Q: The target is a Mov34/MPN/PAD-1 family protein from Pseudomonas.

Target sequence: MCQEIVFSWFDGQTRYVLIDQAPWSFLNSNAQFQSNSNEAGGILLGYRAGANIHIISATGPLPGDRRSRISFDRLDPGHQIAASEAWATSGGRIDYIGDWHTHPQRVPTPSSKDYLEWKKLIASVHALHLFAIVGTSQVRIWLSSELDRKIVPAFRT

Starting minibinder sequence: MTIMEILLEILKELIKIVKESDDDDDEEIEEIYEIIFYLMYILYIVGGMSDEELESFFEMLND

The predicted pose of the binder on its target:
């Protein structure tokens, strides 16, 4: 029996992020347990129910992505192709929800570069967007507030 | 001293504690990180912490 992974956050009221076991296991399988591992990353796909989010799949590193120990640039067209295909086959119900990448820390935090890139993305994207960082012990999640566009942490429930 | 000033000092002390720890498997350290994230959120949303200040605290935590 699958146990659901739930994060909660506050944006005027309590909102939820539900993550299915398959994408959760996939994200954690990419953790940087070895100090010389390149960062992994990709996109998150799922359903929007107002400000509540249900993540049902994730893409991972593809050959065209640019990776180093400390960075992940999502450049391979396969990520967009996966999002477009999910959208088309679901009648527009499955959408591109957010981005994820890994850090070699147990409890991950965004770098200055991550934070600045997130600010740029939410300035150009009007929808609520999710940012996940996968550490070696925890996954941490932030979301773009619909009230003021601030980057707000979510906490595991 | 205001409540927000007290919370900011607590945040700084907690960051110091986790950054000086050398125990990778310490559950208490992970719990302190949770408190740090809650304090950063409160100070950012309620306490008037700027985006620039928030970024600097993230950078301290990343080394």
């Amino acid at each position: 029996m699958c146990q659901e992974i739930v994060f909660s956050w506050f944006d005027g009221q309590t909102r939820y992020v539900l993550i299915d076991q398959a994408p959760w296991s996939f994200l954690n399988s990419n953790a940087q347990f070895q100090s010389n591992s390149n960062e992994a990353g990709g996109i998150l796909l799922g359903y929007r129910a107002g400000a509540n989010i249900h993540i049902i799949s994730a893409t991972g590193p593809l050959p065209g992505d640019r990776r180093s120990r400390i960075s992940f640039d999502r450049l391979d067209p396969g990520h967009q192709i996966a999002a477009s295909e999910a959208w088309a086959t679901s009648g527009g119900r499955i959408d591109y929800i957010g981005d994820w990448h890994t850090h070699p820390q147990r409890v991950p935090t965004p770098s200055s570069k991550d934070y600045l890139e997130w600010k740029k993305l939410i300035a150009s994207v009007h929808a609520l967007h999710l940012f996940a960082i996968v550490g070696t012990s925890q996954v941490r999640i932030w979301l773009s507030s619909e009230l003021d566009r601030k980057i707000v942490p979510a906490f595991r429930t | 001293m205001t409540i927000m000033e007290i919370l900011l000092e607590i945040l700084k002390e907690l960051i110091k504690i986790v950054k000086e720890s050398d125990d990778d498997d310490d559950e208490e350290i992970e719990e302190i990180y949770e408190i740090i994230f809650y304090l950063m959120y409160i100070l950012y949303i309620v306490g008037g912490m700027s985006d620039e200040e928030l970024e600097s605290f993230f950078e301290m935590l990343n080394d």

A: Every structure and binding effect discussed here is computed rather than measured.

Q: The first round is Y38->L + E55->Y + L61->T. In the binder's second helix, Y38 rests against target F155. In its third, E55 hydrogen-bonds to target S112 and touches Y115 and L116, while L61 meets target T109. Does the variant gain or lose affinity?

A: It loses a great deal of predicted affinity. No reliable binding arrangement emerges, so contacts cannot show which substitution is responsible. The starting design remains the parent, the best design so far and the base for further substitutions.

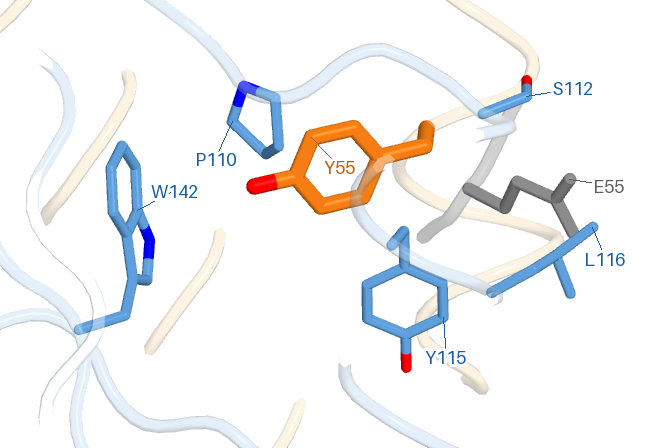
E55->Y is overlaid on the parent's pose near target S112, Y115 and L116, with the old side chain gray, the new one orange and target residues blue. The close-ups each come from a single predicted structure, whose polar contacts are dashed; the description keeps to bonds found in a majority of the models.

Q: Next is Y33->A + Y44->I + F58->Y. On the second helix, Y33 touches target V107, and Y44 hydrogen-bonds to target Y115 and leans on K150. On the third, F58 lies against target P110 and Y115. Would you expect a looser hold?

A: Yes, the modelled hold is far looser, and the binder cannot be placed with confidence. Alanine probably gives up the contact with target V107, but this round cannot separate the three effects.

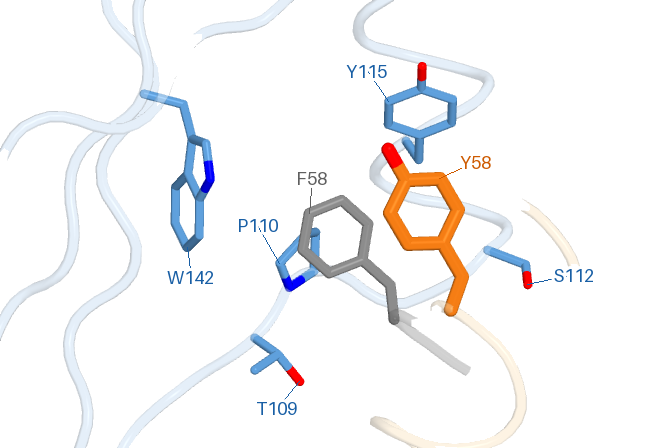
F58->Y is overlaid on the parent's pose beside target P110, Y115 and W142.

Q: Consider E30->Q + E34->Y + F58->L. The second helix's E30 and E34 form salt bridges with target R106 and R140, respectively, and F58 covers target P110 and Y115. Is binding better or worse?

A: Far worse in the prediction, with no dependable pose. Removing two acids that face arginines could be costly, as could losing the aromatic ring.

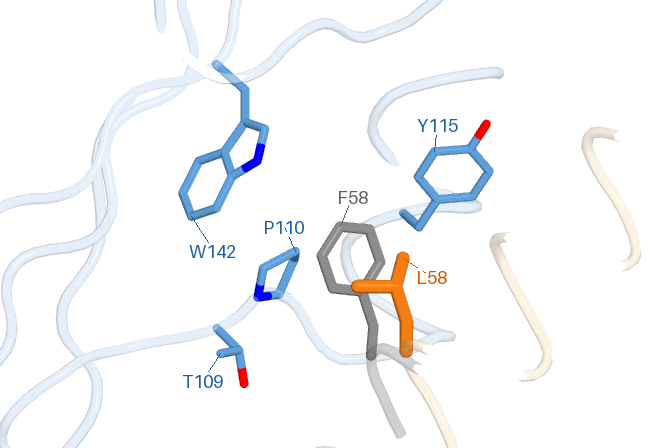
F58->L is shown with target T109, P110, Y115 and W142.

Q: E55->I + F58->Y + E59->D lies entirely in the third helix. Both glutamates hydrogen-bond to target S112, and F58 sits against target P110 and Y115. Does affinity rise or fall?

A: Predicted affinity rises, and this becomes the parent. I55 lies against target S112 and Y115, while D59 preserves the hydrogen bonding to S112. Y58 keeps the ring's contacts and adds a hydrogen bond to target W142. Elsewhere, binder I45 reaches target V152. The added hydroxyl and a nonpolar neighbour for target Y115 may both help, though neither is tested alone.

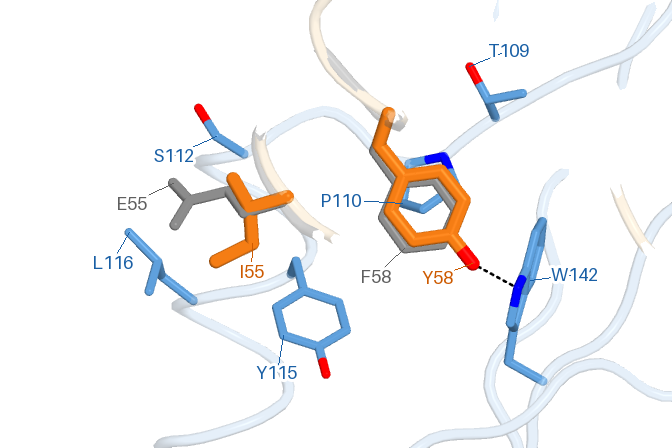
F58->Y + E55->I is shown with target P110, S112, Y115 and W142.

Q: In D24->P + G47->H + M60->Q, the first two positions are in loops and the last is in the third helix. None has a steady target contact in the parent. Does the grip loosen?

A: Yes, it is predicted to loosen, so the parent stays. The backbone of P24 hydrogen-bonds to target R106 and binder Y58 picks up target T109, while H47 and Q60 find no lasting partner. These contacts do not explain the loss.

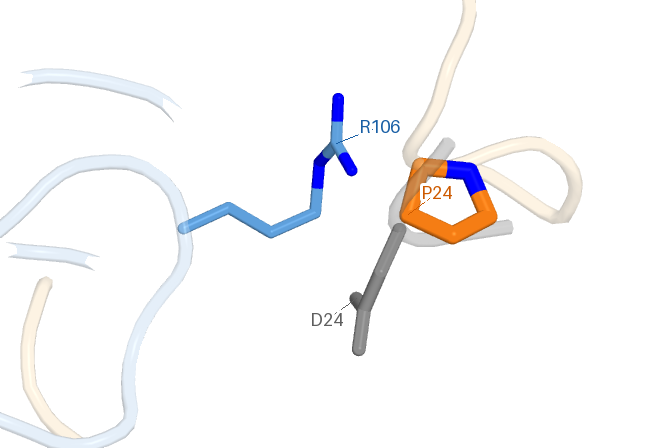
D24->P is shown beside target R106.

Q: Take Y33->F + F37->W + L61->Y. Y33 touches target V107, L61 touches target T109, and F37, in the second helix, nestles among target V107, T109, R140 and F155. Tell me whether binding is better or worse.

A: Computed binding is much worse, and no convincing pose emerges. Tryptophan may be too bulky for the site F37 occupies, but the other substitutions could also contribute.

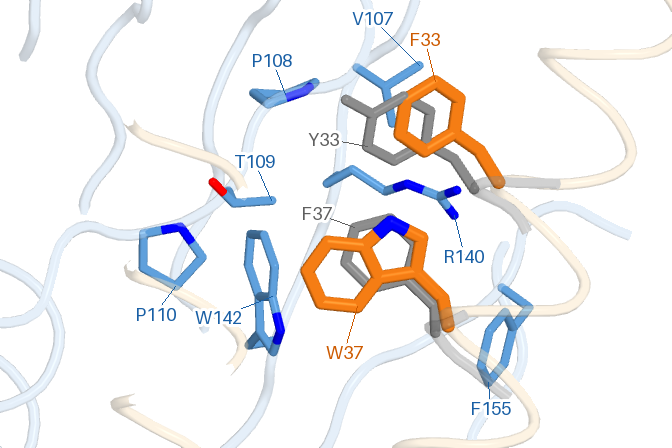
F37->W + Y33->F is shown with target V107, T109, R140 and F155.

Q: L54->P + D59->E + N62->D alters the third helix. L54 touches target Y115, D59 hydrogen-bonds to target S112, and N62 hydrogen-bonds to target Q105, T109 and the P110 backbone. Is affinity gained or lost?

A: Predicted affinity drops sharply, leaving the binder's placement uncertain. Proline tends to disrupt helices, and aspartate lacks asparagine's side-chain hydrogen-bond donor, so either is a plausible cause.

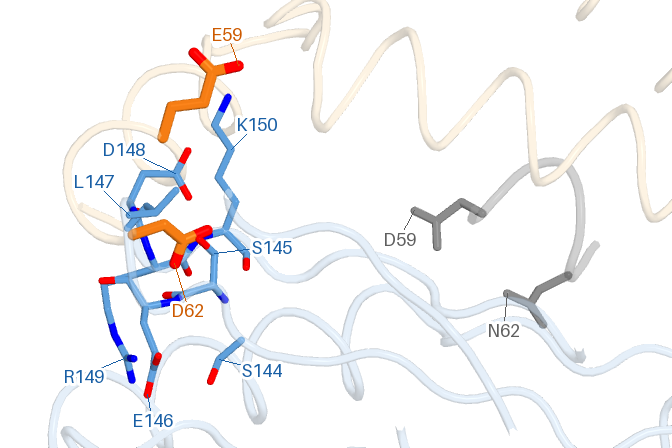
N62->D + D59->E is overlaid on the parent's pose, with target residues S144 through K150 drawn.

Q: Y44->I comes alone. Y44 hydrogen-bonds to target Y115, touches K150 and V152, and has a backbone hydrogen bond to K150. Would you expect the hold to slacken?

A: No, the modelled hold tightens, making this the new parent. I44 loses the bond to target Y115 but keeps the other contacts. Binder Y41 gains target F10, while binder I45 loses target V152. A compact nonpolar side chain seems to suit this target strand, with the hydroxyl dispensable. Since Y44->I and F58->Y now both appear in improved designs, suspicion for the second round falls on Y33->A, although the backgrounds differ.

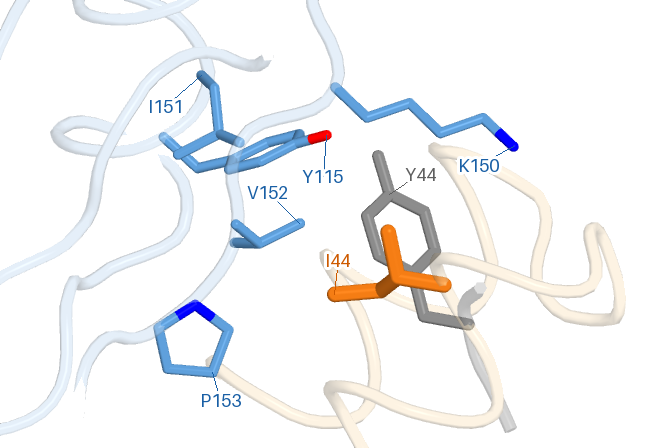
Y44->I is shown with target Y115, K150 and V152.

Q: G47->D replaces a loop glycine that only grazes target K150. Does that leave binding better or worse?

A: Worse, by prediction, even though D47 forms a salt bridge with target K150. The loop may need glycine's backbone freedom more than an exposed charge pair, which would also fit the earlier loss involving G47->H.

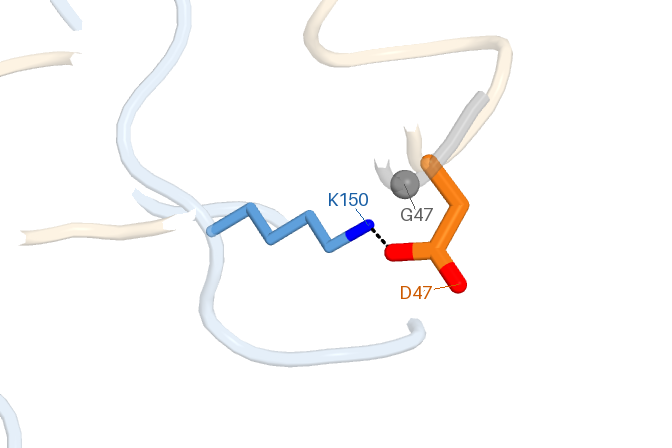
G47->D is shown beside target K150.

Q: Now take L8->M + G47->M + I55->K. L8, in the first helix, has no regular target contact, G47 brushes target K150, and I55 rests against target S112, Y115 and L116. Which way does affinity move?

A: Far down in the prediction, with no trustworthy pose. Lysine brings a charge to a largely nonpolar patch, and the loop again loses its glycine. Either could matter.

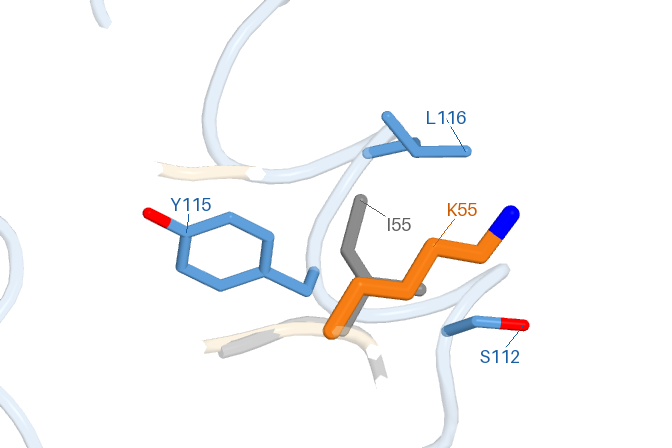
I55->K is overlaid on the parent's pose near target S112, Y115 and L116.

Q: What about D26->L + E34->K + D51->N? Loop residue D26 has no steady partner, and E34 pairs with target R140. D51, in the third helix, forms a salt bridge with target K119 and a hydrogen bond with Y115. Does the hold weaken?

A: Yes, the predicted hold is far weaker, and the binder sits differently. K34 skims target S112, N51 lands on target F155, and L26 remains unengaged. Reversing one charge and neutralizing another probably undermines the original arrangement.

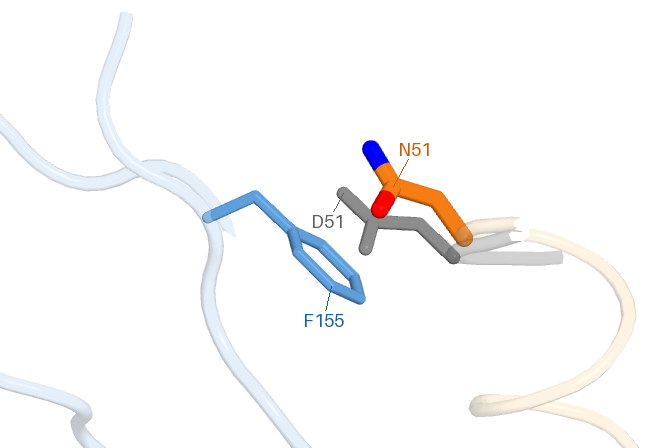
D51->N is shown near target F155, with the parent overlaid on the new pose.

Q: Next is Y58->F + L61->S + N62->L. Y58 hydrogen-bonds to target W142, L61 touches target T109, and N62 bonds to the target loop at Q105, T109 and P110. Is binding better or worse?

A: It is predicted to be far worse, without a settled pose. Neither phenylalanine nor leucine can make those side-chain hydrogen bonds, and serine offers little nonpolar surface, so the helix end may lose its anchorage.

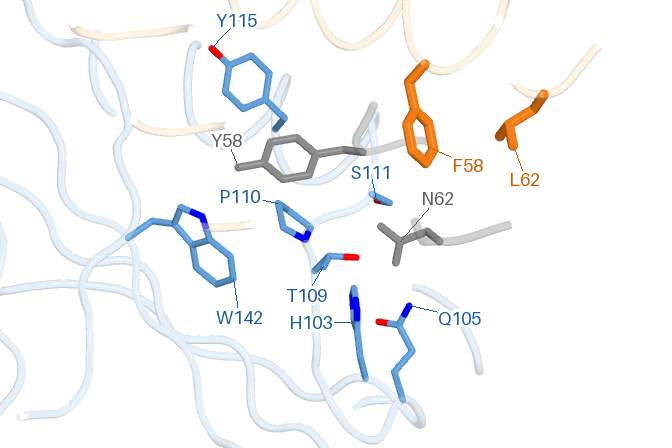
N62->L + Y58->F is overlaid on the parent's pose near target Q105, T109, P110 and W142.

Q: In Y38->T + D51->G + L54->I, the original Y38 contacts target F155, D51 engages target K119 and Y115, and L54 also meets Y115. Does the variant gain affinity or lose it?

A: Computed affinity falls steeply, and the pose is unclear. Glycine removes the charged side chain, and all three replacements tend to favor helices less than the originals, so both contacts and fold may suffer.

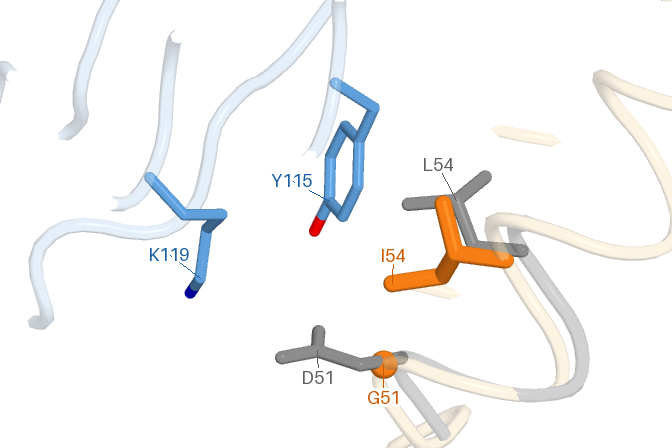
D51->G + L54->I is overlaid on the parent's pose beside target Y115 and K119.

Q: Consider Y41->L + D51->V + N62->Y. The second helix's Y41 spans target F10, V152, P153 and F155. D51 pairs with target K119, and N62 bonds to the loop around target T109. Would the grip loosen?

A: Yes, the expected grip is much looser, with no reliable placement. Valine cannot form the salt bridge, and tyrosine may be too large to replace asparagine. The effect of L41 cannot be separated from these.

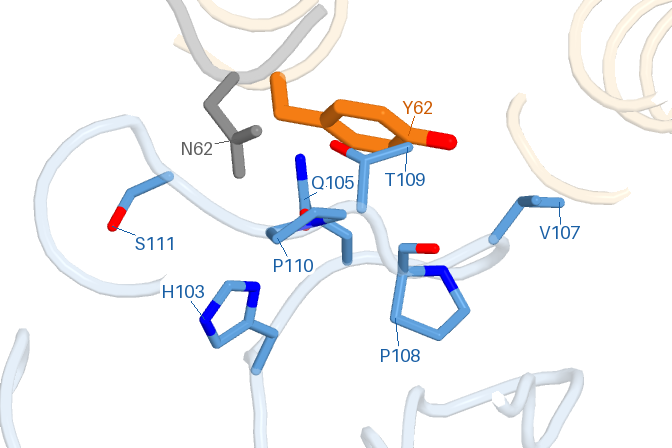
N62->Y is overlaid on the parent's pose near target Q105, T109, P110 and S111.

Q: D26->W + D51->M + Y58->Q changes an unengaged loop residue, the acid facing target K119, and the ring beside target P110, Y115 and W142. Tell me whether binding improves or worsens.

A: Modelled binding worsens greatly, and no clear pose is found. Every variant replacing D51 fares badly, which suggests that its charge matters, but it never changes alone. Losing the Y58 ring could be just as damaging.

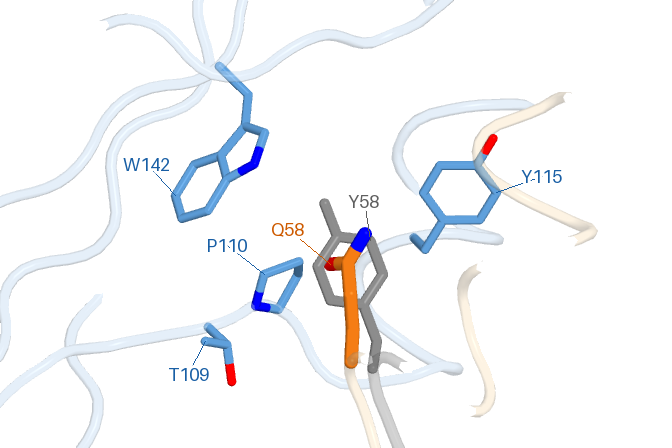
Y58->Q is overlaid on the parent's pose near target P110, Y115 and W142.

Q: E30->D + Y41->A + I42->V lies in the second helix. E30 pairs with target R106, touches V107 and hydrogen-bonds to S137 and Q138. Y41 covers target F10, V152, P153 and F155, while I42 has no steady contact. Is affinity lost or gained?

A: Predicted affinity is gained, and all three substitutions are kept. D30 retains only the salt bridge, A41 still touches target P153 and F155, and V42 stays unengaged. Binder I45 now meets target F10 and V152, and the backbone of binder D24 bonds to target R106. Alanine may let the helix settle closer, with I45 taking over part of the tyrosine's role, though no substitution earns the credit alone.

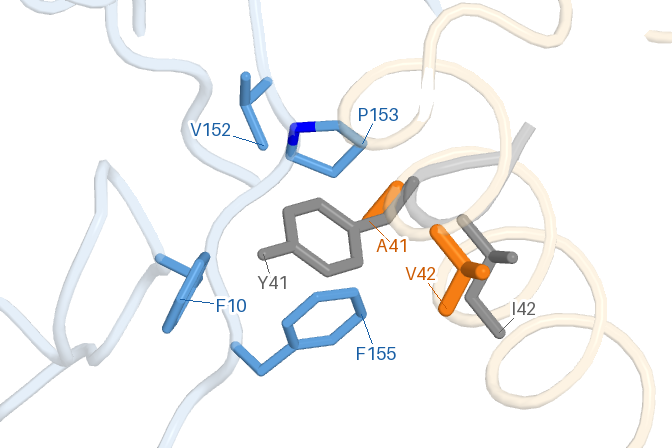
Y41->A + I42->V is shown with target F10, V152, P153 and F155.

Q: Which design is best overall?

A: The one carrying E30->D + Y41->A + I42->V + Y44->I + E55->I + F58->Y + E59->D. It is predicted to bind far better than the start, with a confidently modelled interface.

Final sequence: MTIMEILLEILKELIKIVKESDDDDDEEIDEIYEIIFYLMAVLIIVGGMSDEELISFYDMLND

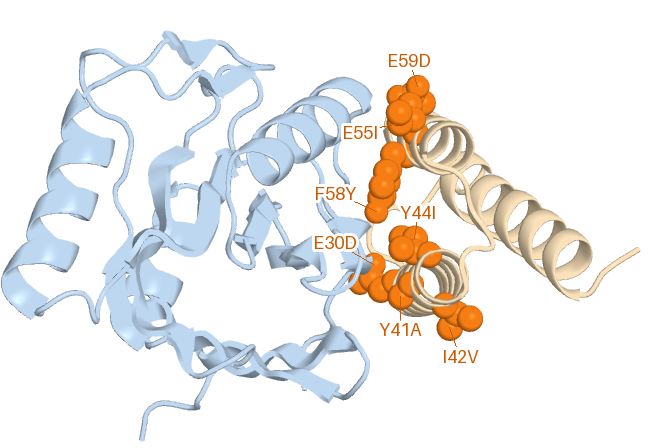
The whole final complex shows the target in pale blue and the binder in pale orange, with side chains that differ from the start as orange spheres.

Q: What does this target want from a binder?

A: The predictions favor two helices presenting a nonpolar face flanked by acids. On the binder's second helix, aromatic Y33, F37 and Y38 cover the patch around target V107 and F155. Small A41 and aliphatic I44 and I45 fit the target surface around F10, K150, V152 and P153. On the third helix, nonpolar L54 and I55 join Y58 around target Y115, with the Y58 hydroxyl reaching target W142, while L61 meets target T109.

Around that face, the favored design keeps acids at binder positions 30, 34 and 51, opposite target R106, R140 and K119. It also keeps short hydrogen-bonding side chains at 59 and 62, facing target S112 and the T109 loop.

The predictions argue against replacing binder G47, even to add a salt bridge. They also disfavor removing those acids, enlarging F37, losing the rings at 33 or 58, replacing N62, or putting proline in the third helix, although these warnings rest on combined substitutions.